Helical minibinder against a bacterial lectin: what each mutation did at the interface

The target is a bacterial lectin, a member of a broad class of carbohydrate-binding proteins; the chain used here may be one domain of it.

Target sequence: MNNVSSWSGKVYTDNPLGTSTEIEVQAGQYLTVLAKGWAKYGKEEYAIISPQGRIPRYSTDLRLSKSSLLVVINDIFQPVEGYLYKWLVPVSGVVKIVFSDNPDMYTDNTGFFDVEIYIED

The site combines strand residues (T32, L34, A35, K36, E116, Y118, E120) with loop residues, notably W38, I48, S50, Q52, I55 to S59, R63 and G82 to K86. It is rich in aromatic rings, with charged residues among them. The binder is a 93-residue minibinder.

Starting design: NDPGFDVDEVQDKIFRLTREFLHNSDKESDKRRLKELKELRARIARRIDEIENSPEIDDYLMELDLLEVLYRLASDVIEDLEKTLKRIEAEEQ

Predicted structure:
Amino acid sequence: MNNVSSWSGKVYTDNPLGTSTEIEVQAGQYLTVLAKGWAKYGKEEYAIISPQGRIPRYSTDLRLSKSSLLVVINDIFQPVEGYLYKWLVPVSGVVKIVFSDNPDMYTDNTGFFDVEIYIED
Amino acid sequence: NDPGFDVDEVQDKIFRLTREFLHNSDKESDKRRLKELKELRARIARRIDEIENSPEIDDYLMELDLLEVLYRLASDVIEDLEKTLKRIEAEEQ
Repeated sequence: MNNVSSWSGKVYTDNPLGTSTEIEVQAGQYLTVLAKGWAKYGKEEYAIISPQGRIPRYSTDLRLSKSSLLVVINDIFQPVEGYLYKWLVPVSGVVKIVFSDNPDMYTDNTGFFDVEIYIED
Repeated sequence: NDPGFDVDEVQDKIFRLTREFLHNSDKESDKRRLKELKELRARIARRIDEIENSPEIDDYLMELDLLEVLYRLASDVIEDLEKTLKRIEAEEQ
């Protein structure tokens, strides 16, 4: 593998501003994202957030089903869904990773994901 | 709760194999990784089946949710490995 650069860090589920990697990508490069770990959206044992988003116990609350990890580059928002493999980057900019949730849902979130990013030509 | 099954360990194994695939991809190594991932996914599936057929399923609903997440992740990596192996084998023709 011929990586151009890489980054690893924690992305917290209670932070709507996300984590800047400070790595600039160029349009046309390929981005891979691995997200590991489990987080919480409440104190109950069942209230788990996975890298694919919240795991609702009873699926009648549609707000709980909309959370996800995103790659953000300028105005582009790309879902990771736990694993993003060699995504063709459409715009140049600094890579930020955000756990996106409904604005009123961050207050009960705790924990983080360990995120690894790899950029290739 | 199966004392021989650890969802954190399984997640770690899937990501270790994914990093290896990303960093060093060749025919023999990717065949080995595919076999290991398929065995791991089968182990996940057996645990899911065990829970779904248990009269005590309500005690394991959290584990079941985590296992389904891991099954999907393993399946996504397996798909990418299979595509890569097909490409390599086509290039050898």

Helices 1 and 3 of the binder made the listed contacts. On helix 1, D12 formed a salt bridge with the target's K36 and R19 one with its E116, while F15 lay against L34, A35 and K36. On helix 3, L66 and V69 met W38, and L73, D76 and V77 met Y83. All structures and binding changes here were computed by a model judging predicted interfaces; nothing was measured. Each mutant was compared with the working design, the best version so far.

1. Mutant 1 combined R19K on helix 1 with L66I on helix 3. It was predicted to bind about as well as the working design, which stayed unchanged. R19 had held a salt bridge with the target's E116, and K19 kept it while also touching L34. L66 had covered W38 and I48; I66 kept only W38. Both swaps preserved the basic character of each side chain, positive at 19 and greasy at 66, which may be why little changed.

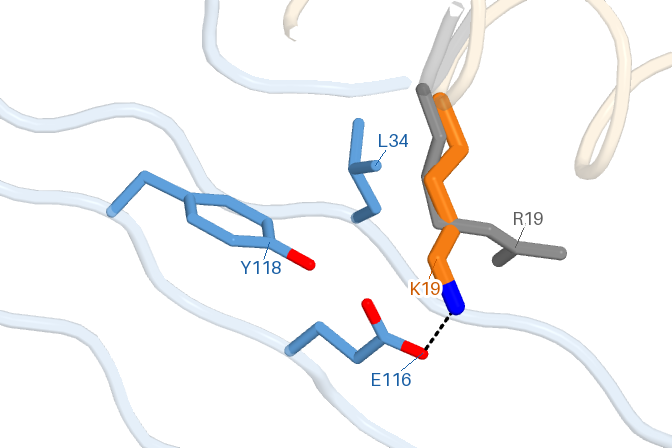
Close-up of R19K, with the old side chain in gray, the new one in orange and the target's L34, E116 and Y118 in blue. Dashes in these pictures mark polar contacts in a single prediction; the discussion ignores those that don't recur across predictions.

2. Mutant 2 carried K27E on helix 2 and E89D near the end of helix 3. No real change in binding was predicted, and the working design was kept. Neither position touched the target before or after, so even the charge reversal at 27 had no direct partner to affect. That probably accounts for the result.

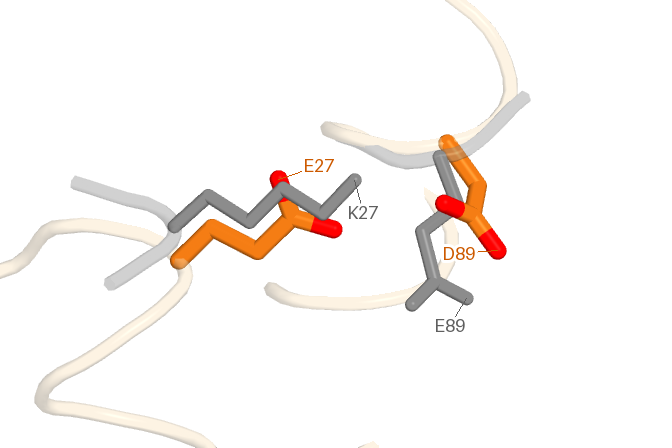
Close-up of K27E and E89D, with no target residue close enough to be drawn.

3. Mutant 3 was H23F, near the end of helix 1. It was a poorer predicted binder, so H23 stayed. The histidine had touched the target's M1 and Y118, with a backbone-to-backbone hydrogen bond to M1. F23 kept Y118 but lost M1. That loss is not a sufficient explanation, because mutant 1 lost the same M1 contacts at no predicted cost. The contacts leave this one unexplained.

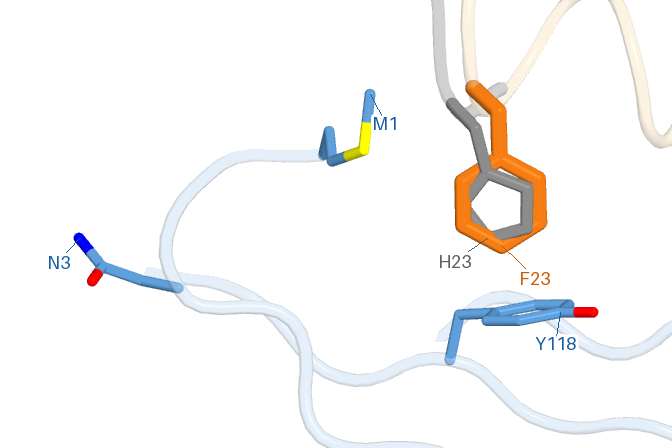
Close-up of H23F, with the target's M1, N3 and Y118.

4. Mutant 4 paired L61D with V77F, both on helix 3. It was predicted to bind worse, and neither mutation was carried forward. Position 61 had no lasting contact with the target in either form. V77 had rested against the target's Y83, whereas F77 hardly met it. The larger ring may have fitted poorly there, but the two mutations were made together, so the blame can't be assigned.

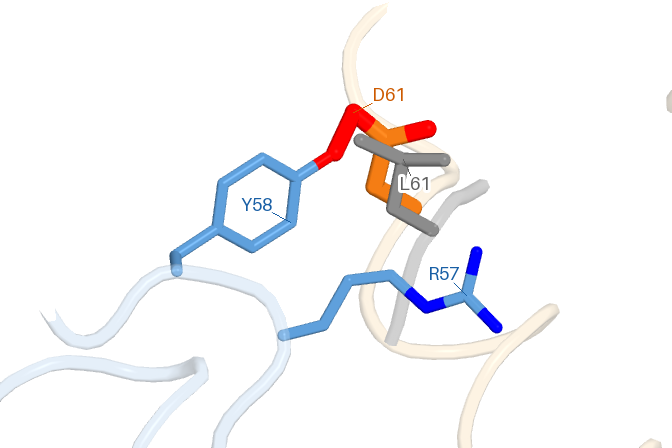
Close-up of L61D, with the target's R57 and Y58.

5. Mutant 5 paired L22I on helix 1 with the same L61D on helix 3. This pair was expected to help, and both mutations entered the working design. L22 had touched the target's M1, T32 and Y118; I22 gave up M1 but reached T32, L34, Y85 and Y118. D61 again touched nothing. The wider greasy contact at 22 is the likelier source of the gain, though this mutant alone doesn't separate the two mutations.

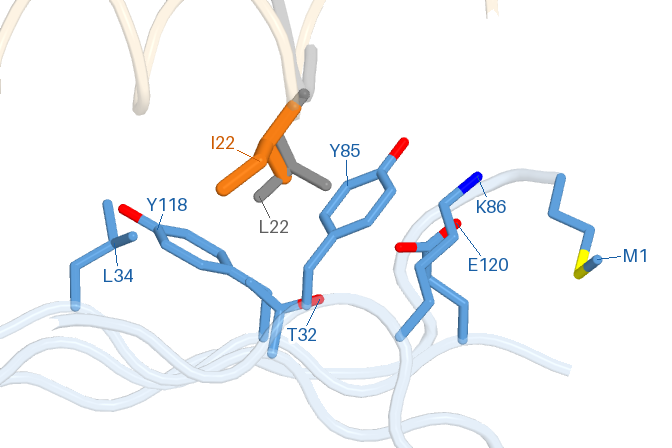
Close-up of L22I, with the target's M1, T32, L34, Y85, K86, Y118 and E120.

6. Mutant 6 was F21M on helix 1. Predicted binding was about level, and F21 was retained. The phenylalanine had sat against the target's Y85, and M21 did the same. Methionine is also large and greasy, so it could plausibly stand in for the ring.

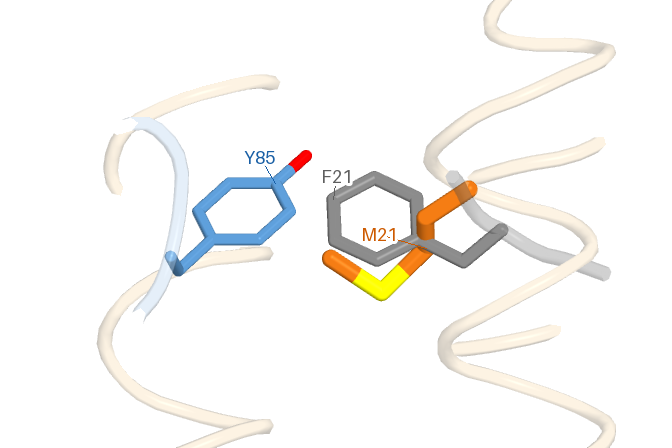
Close-up of F21M, with the target's Y85.

7. Mutant 7 was D8V, near the start of helix 1. The model saw no meaningful difference, so D8 remained. The aspartate had made a hydrogen bond to the target's W38; V8 lay against the same residue without one. A greasy contact with the large aromatic side chain may have made up for the lost polar one.

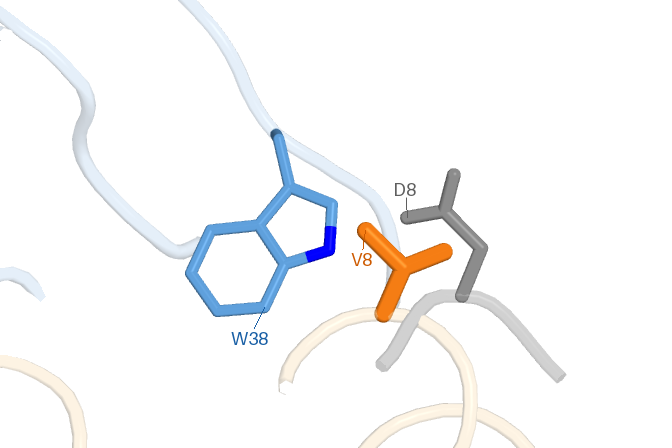
Close-up of D8V, with the target's W38.

8. Mutant 8 was F15E, in the middle of the helix 1 contact surface. It was predicted to bind worse, and F15 was kept. The phenylalanine had touched the target's L34, A35, K36 and E116, but E15 held on only to K36. Glutamate's charge could suit that lysine, yet it probably couldn't replace the greasy cover over L34 and A35.

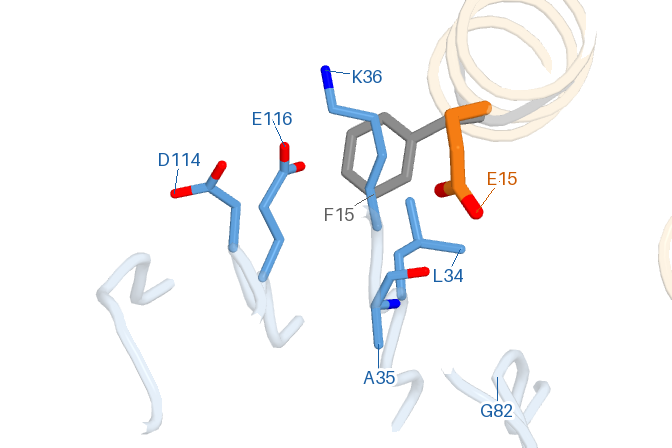
Close-up of F15E, with the target's L34, A35, K36, G82, D114 and E116.

9. Mutant 9 joined N24V, in the loop after helix 1, to E36Q on helix 2. It came out as an equivalent predicted binder, and the working design did not change. Neither residue touched the target in either form. With no direct contact to gain or lose, a flat result is unsurprising.

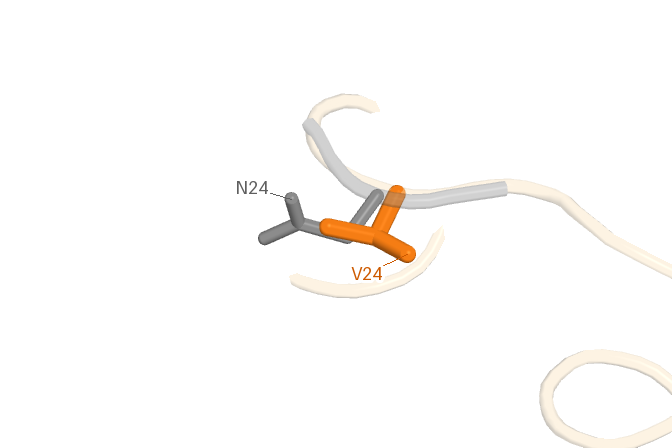
Close-up of N24V, with no target residue close enough to be drawn.

10. Mutant 10 was D80Y, toward the end of helix 3. It was a better predicted binder, and Y80 joined the working design. D80 had made a hydrogen bond to the target's Y83 and touched Y85. Y80 lost the hydrogen bond but stayed against Y85. A large aromatic side chain probably suits that tyrosine better than a small charged one, enough to outweigh the lost bond.

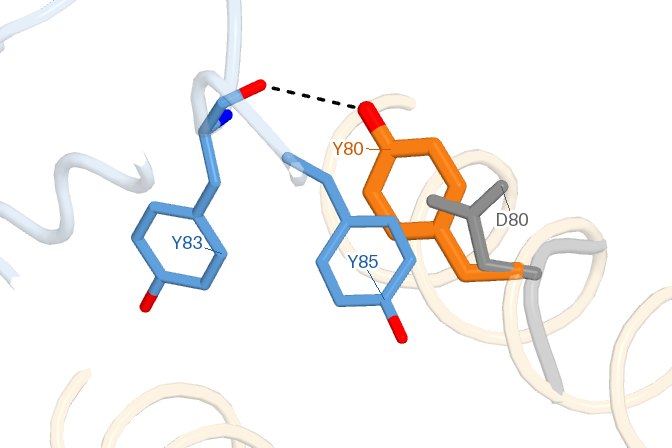
Close-up of D80Y, with the target's Y83 and Y85.

11. Mutant 11 combined R19K on helix 1 with L73F on helix 3. Predicted binding was about the same, so R19 and L73 stayed. K19 again kept the salt bridge with the target's E116, and also touched L34 and Y118. L73 had met G82 and Y83; F73 met L34, Y83 and Y85. Meanwhile F15 lost A35 and T18 lost L34, which may have offset the new contacts.

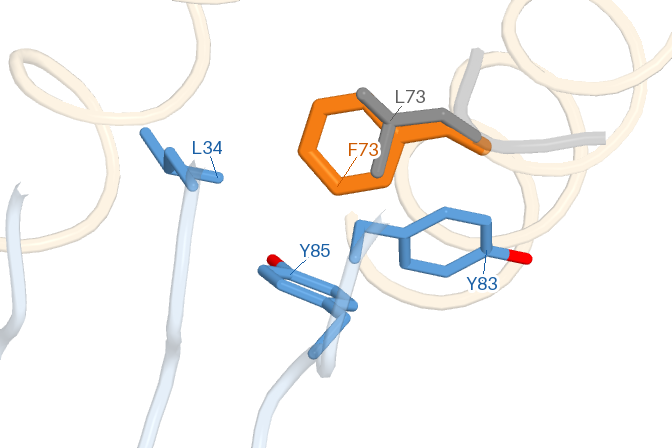
Close-up of L73F, with the old binder laid onto the new pose and the target's L34, Y83 and Y85.

12. Mutant 12 put L73W together with Y60F, both on helix 3. It was predicted to bind far worse, and the working design stood. Residue 60 touched nothing on the target in either form. L73 had rested against the target's G82 and Y83, while W73 made only marginal contact with A35, Q52 and Y83, and the whole pose shifted. Tryptophan's bulk may have been too much for this spot, though Y60F can't be strictly excluded.

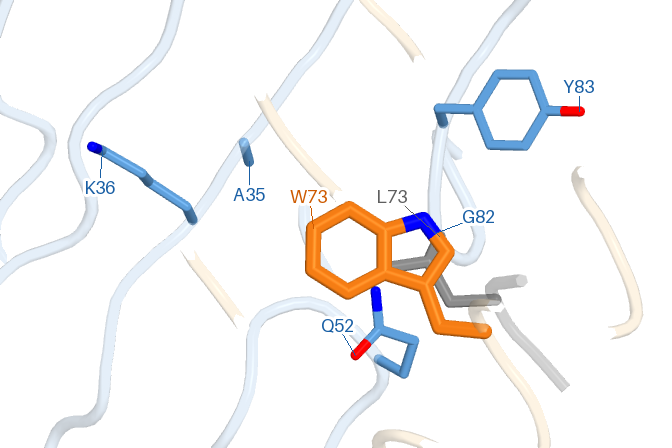
Close-up of L73W, with the target's A35, K36, Q52, G82 and Y83.

13. Mutant 13 was L66Y on helix 3. The mutation was expected to hurt, so L66 was kept. The leucine had touched the target's W38; Y66 touched W38 and I48, and nearby M62 and V69 gained contacts too. By contacts alone this should have looked no worse, so they don't explain the result.

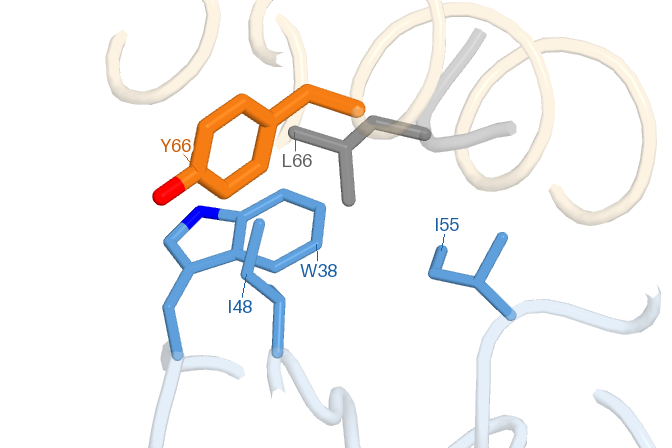
Close-up of L66Y, with the target's W38, I48 and I55.

14. Mutant 14 was Q11H on helix 1. Predicted binding was far worse, and Q11 stayed in place. Both side chains lay against the target's K36, G37 and W38, but only the glutamine also made a hydrogen bond to the backbone of G37. Losing that bond is the clearest difference, and may be part of the reason.

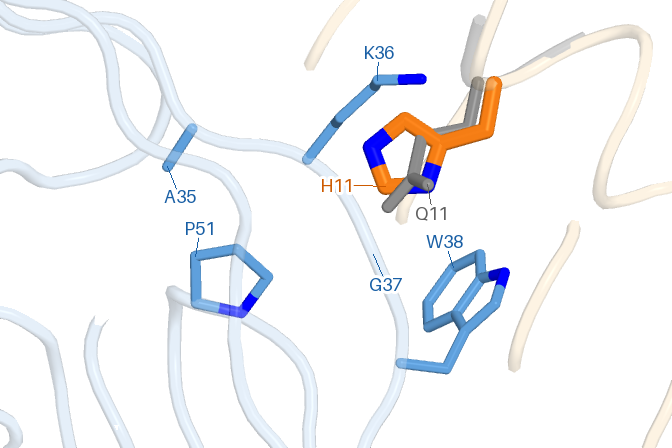
Close-up of Q11H, with the target's A35, K36, G37, W38 and P51.

15. Mutant 15 was M62F on helix 3. It was predicted to bind much as before, and M62 was retained. The methionine had touched the target's Y46 and I48, and F62 kept only Y46. Elsewhere E52, L64 and D65 of the binder picked up contacts with the target's Y58, which may have balanced the loss.

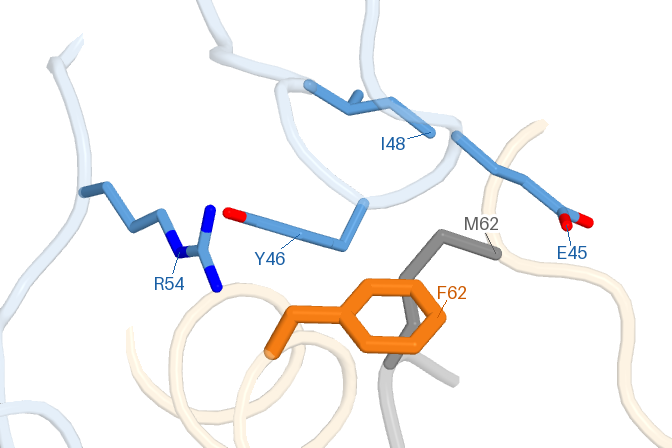
Close-up of M62F, with the target's E45, Y46, I48 and R54.

16. Mutant 16 was I22V on helix 1. No clear change was predicted, so I22 stayed. The isoleucine had touched the target's T32, L34 and Y118; V22 touched Y85 and Y118. Valine is slightly smaller but just as greasy, which probably kept it acceptable.

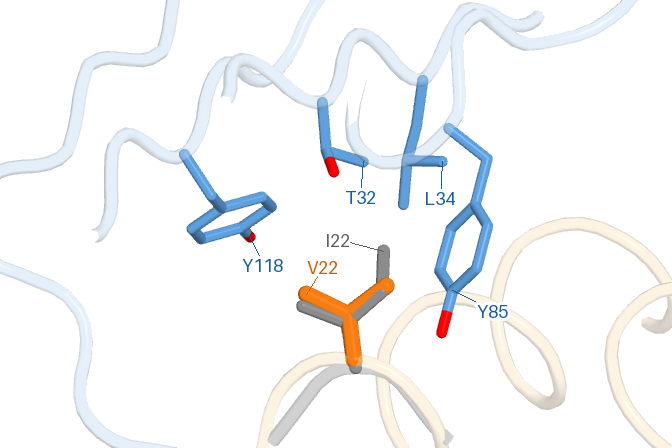
Close-up of I22V, with the target's T32, L34, Y85 and Y118.

17. Mutant 17 was D61L on helix 3, restoring the original leucine. It was predicted to bind better, and L61 entered the working design. D61 had touched nothing, whereas L61 lay against the target's Y58 and S59. The pose also shifted: D58 gained a hydrogen bond to S59, and D65 one to S50. A greasy side chain probably suits the edge of Y58 better than a charged one, although the shift may have contributed.

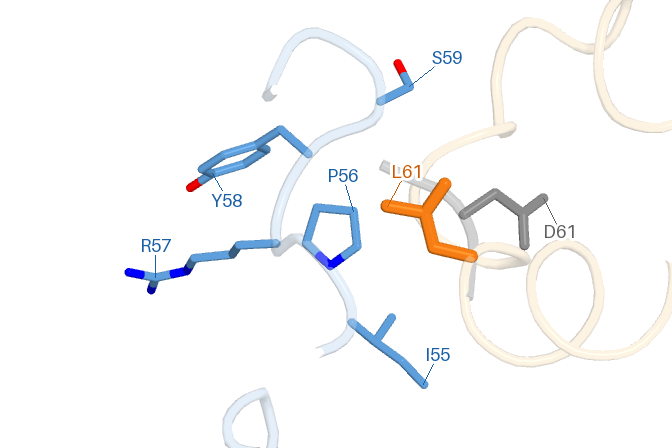
Close-up of D61L, with the old binder laid onto the new pose and the target's I55, P56, R57, Y58 and S59.

Mutant 17 was the best design overall. It differs from the start only by L22I and D80Y, and is predicted to bind far better.

Final design: NDPGFDVDEVQDKIFRLTREFIHNSDKESDKRRLKELKELRARIARRIDEIENSPEIDDYLMELDLLEVLYRLASDVIEYLEKTLKRIEAEEQ

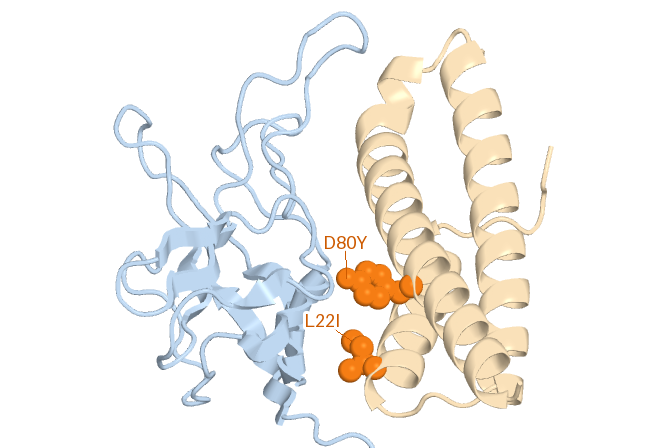
The whole final complex, with the target in pale blue, the binder in pale orange and the side chains that differ from the start as orange spheres.

What does this target want from a binder? The predictions favor a greasy core on helix 1. F15 covers L34 and A35, and glutamate there was expected to hurt. Position 22 suits isoleucine or valine, close to T32, Y85 and Y118. The case for I22 over leucine is indirect: it arrived with L61D, and position 61 later did better as leucine. Around that core, a positive residue at 19 pairs with E116, and D12 pairs with K36, though D12 was never varied. Q11 is best left alone; its bond to G37 is absent from the final interface, so that bond can't be the whole story.

On helix 3, the predictions favor tyrosine at 80 against Y85, and leucine at 61 beside Y58 and S59. Position 66 tolerated isoleucine, in a pair, but not tyrosine. Position 73 accepted phenylalanine, also in a pair, while the pair containing tryptophan fared far worse. Things to avoid are a charge in place of F15, phenylalanine at 23, histidine at 11 and, more tentatively, extra bulk at 73 or 77. Mutations away from the interface, such as those at 24, 27, 36 and 89, promised little either way.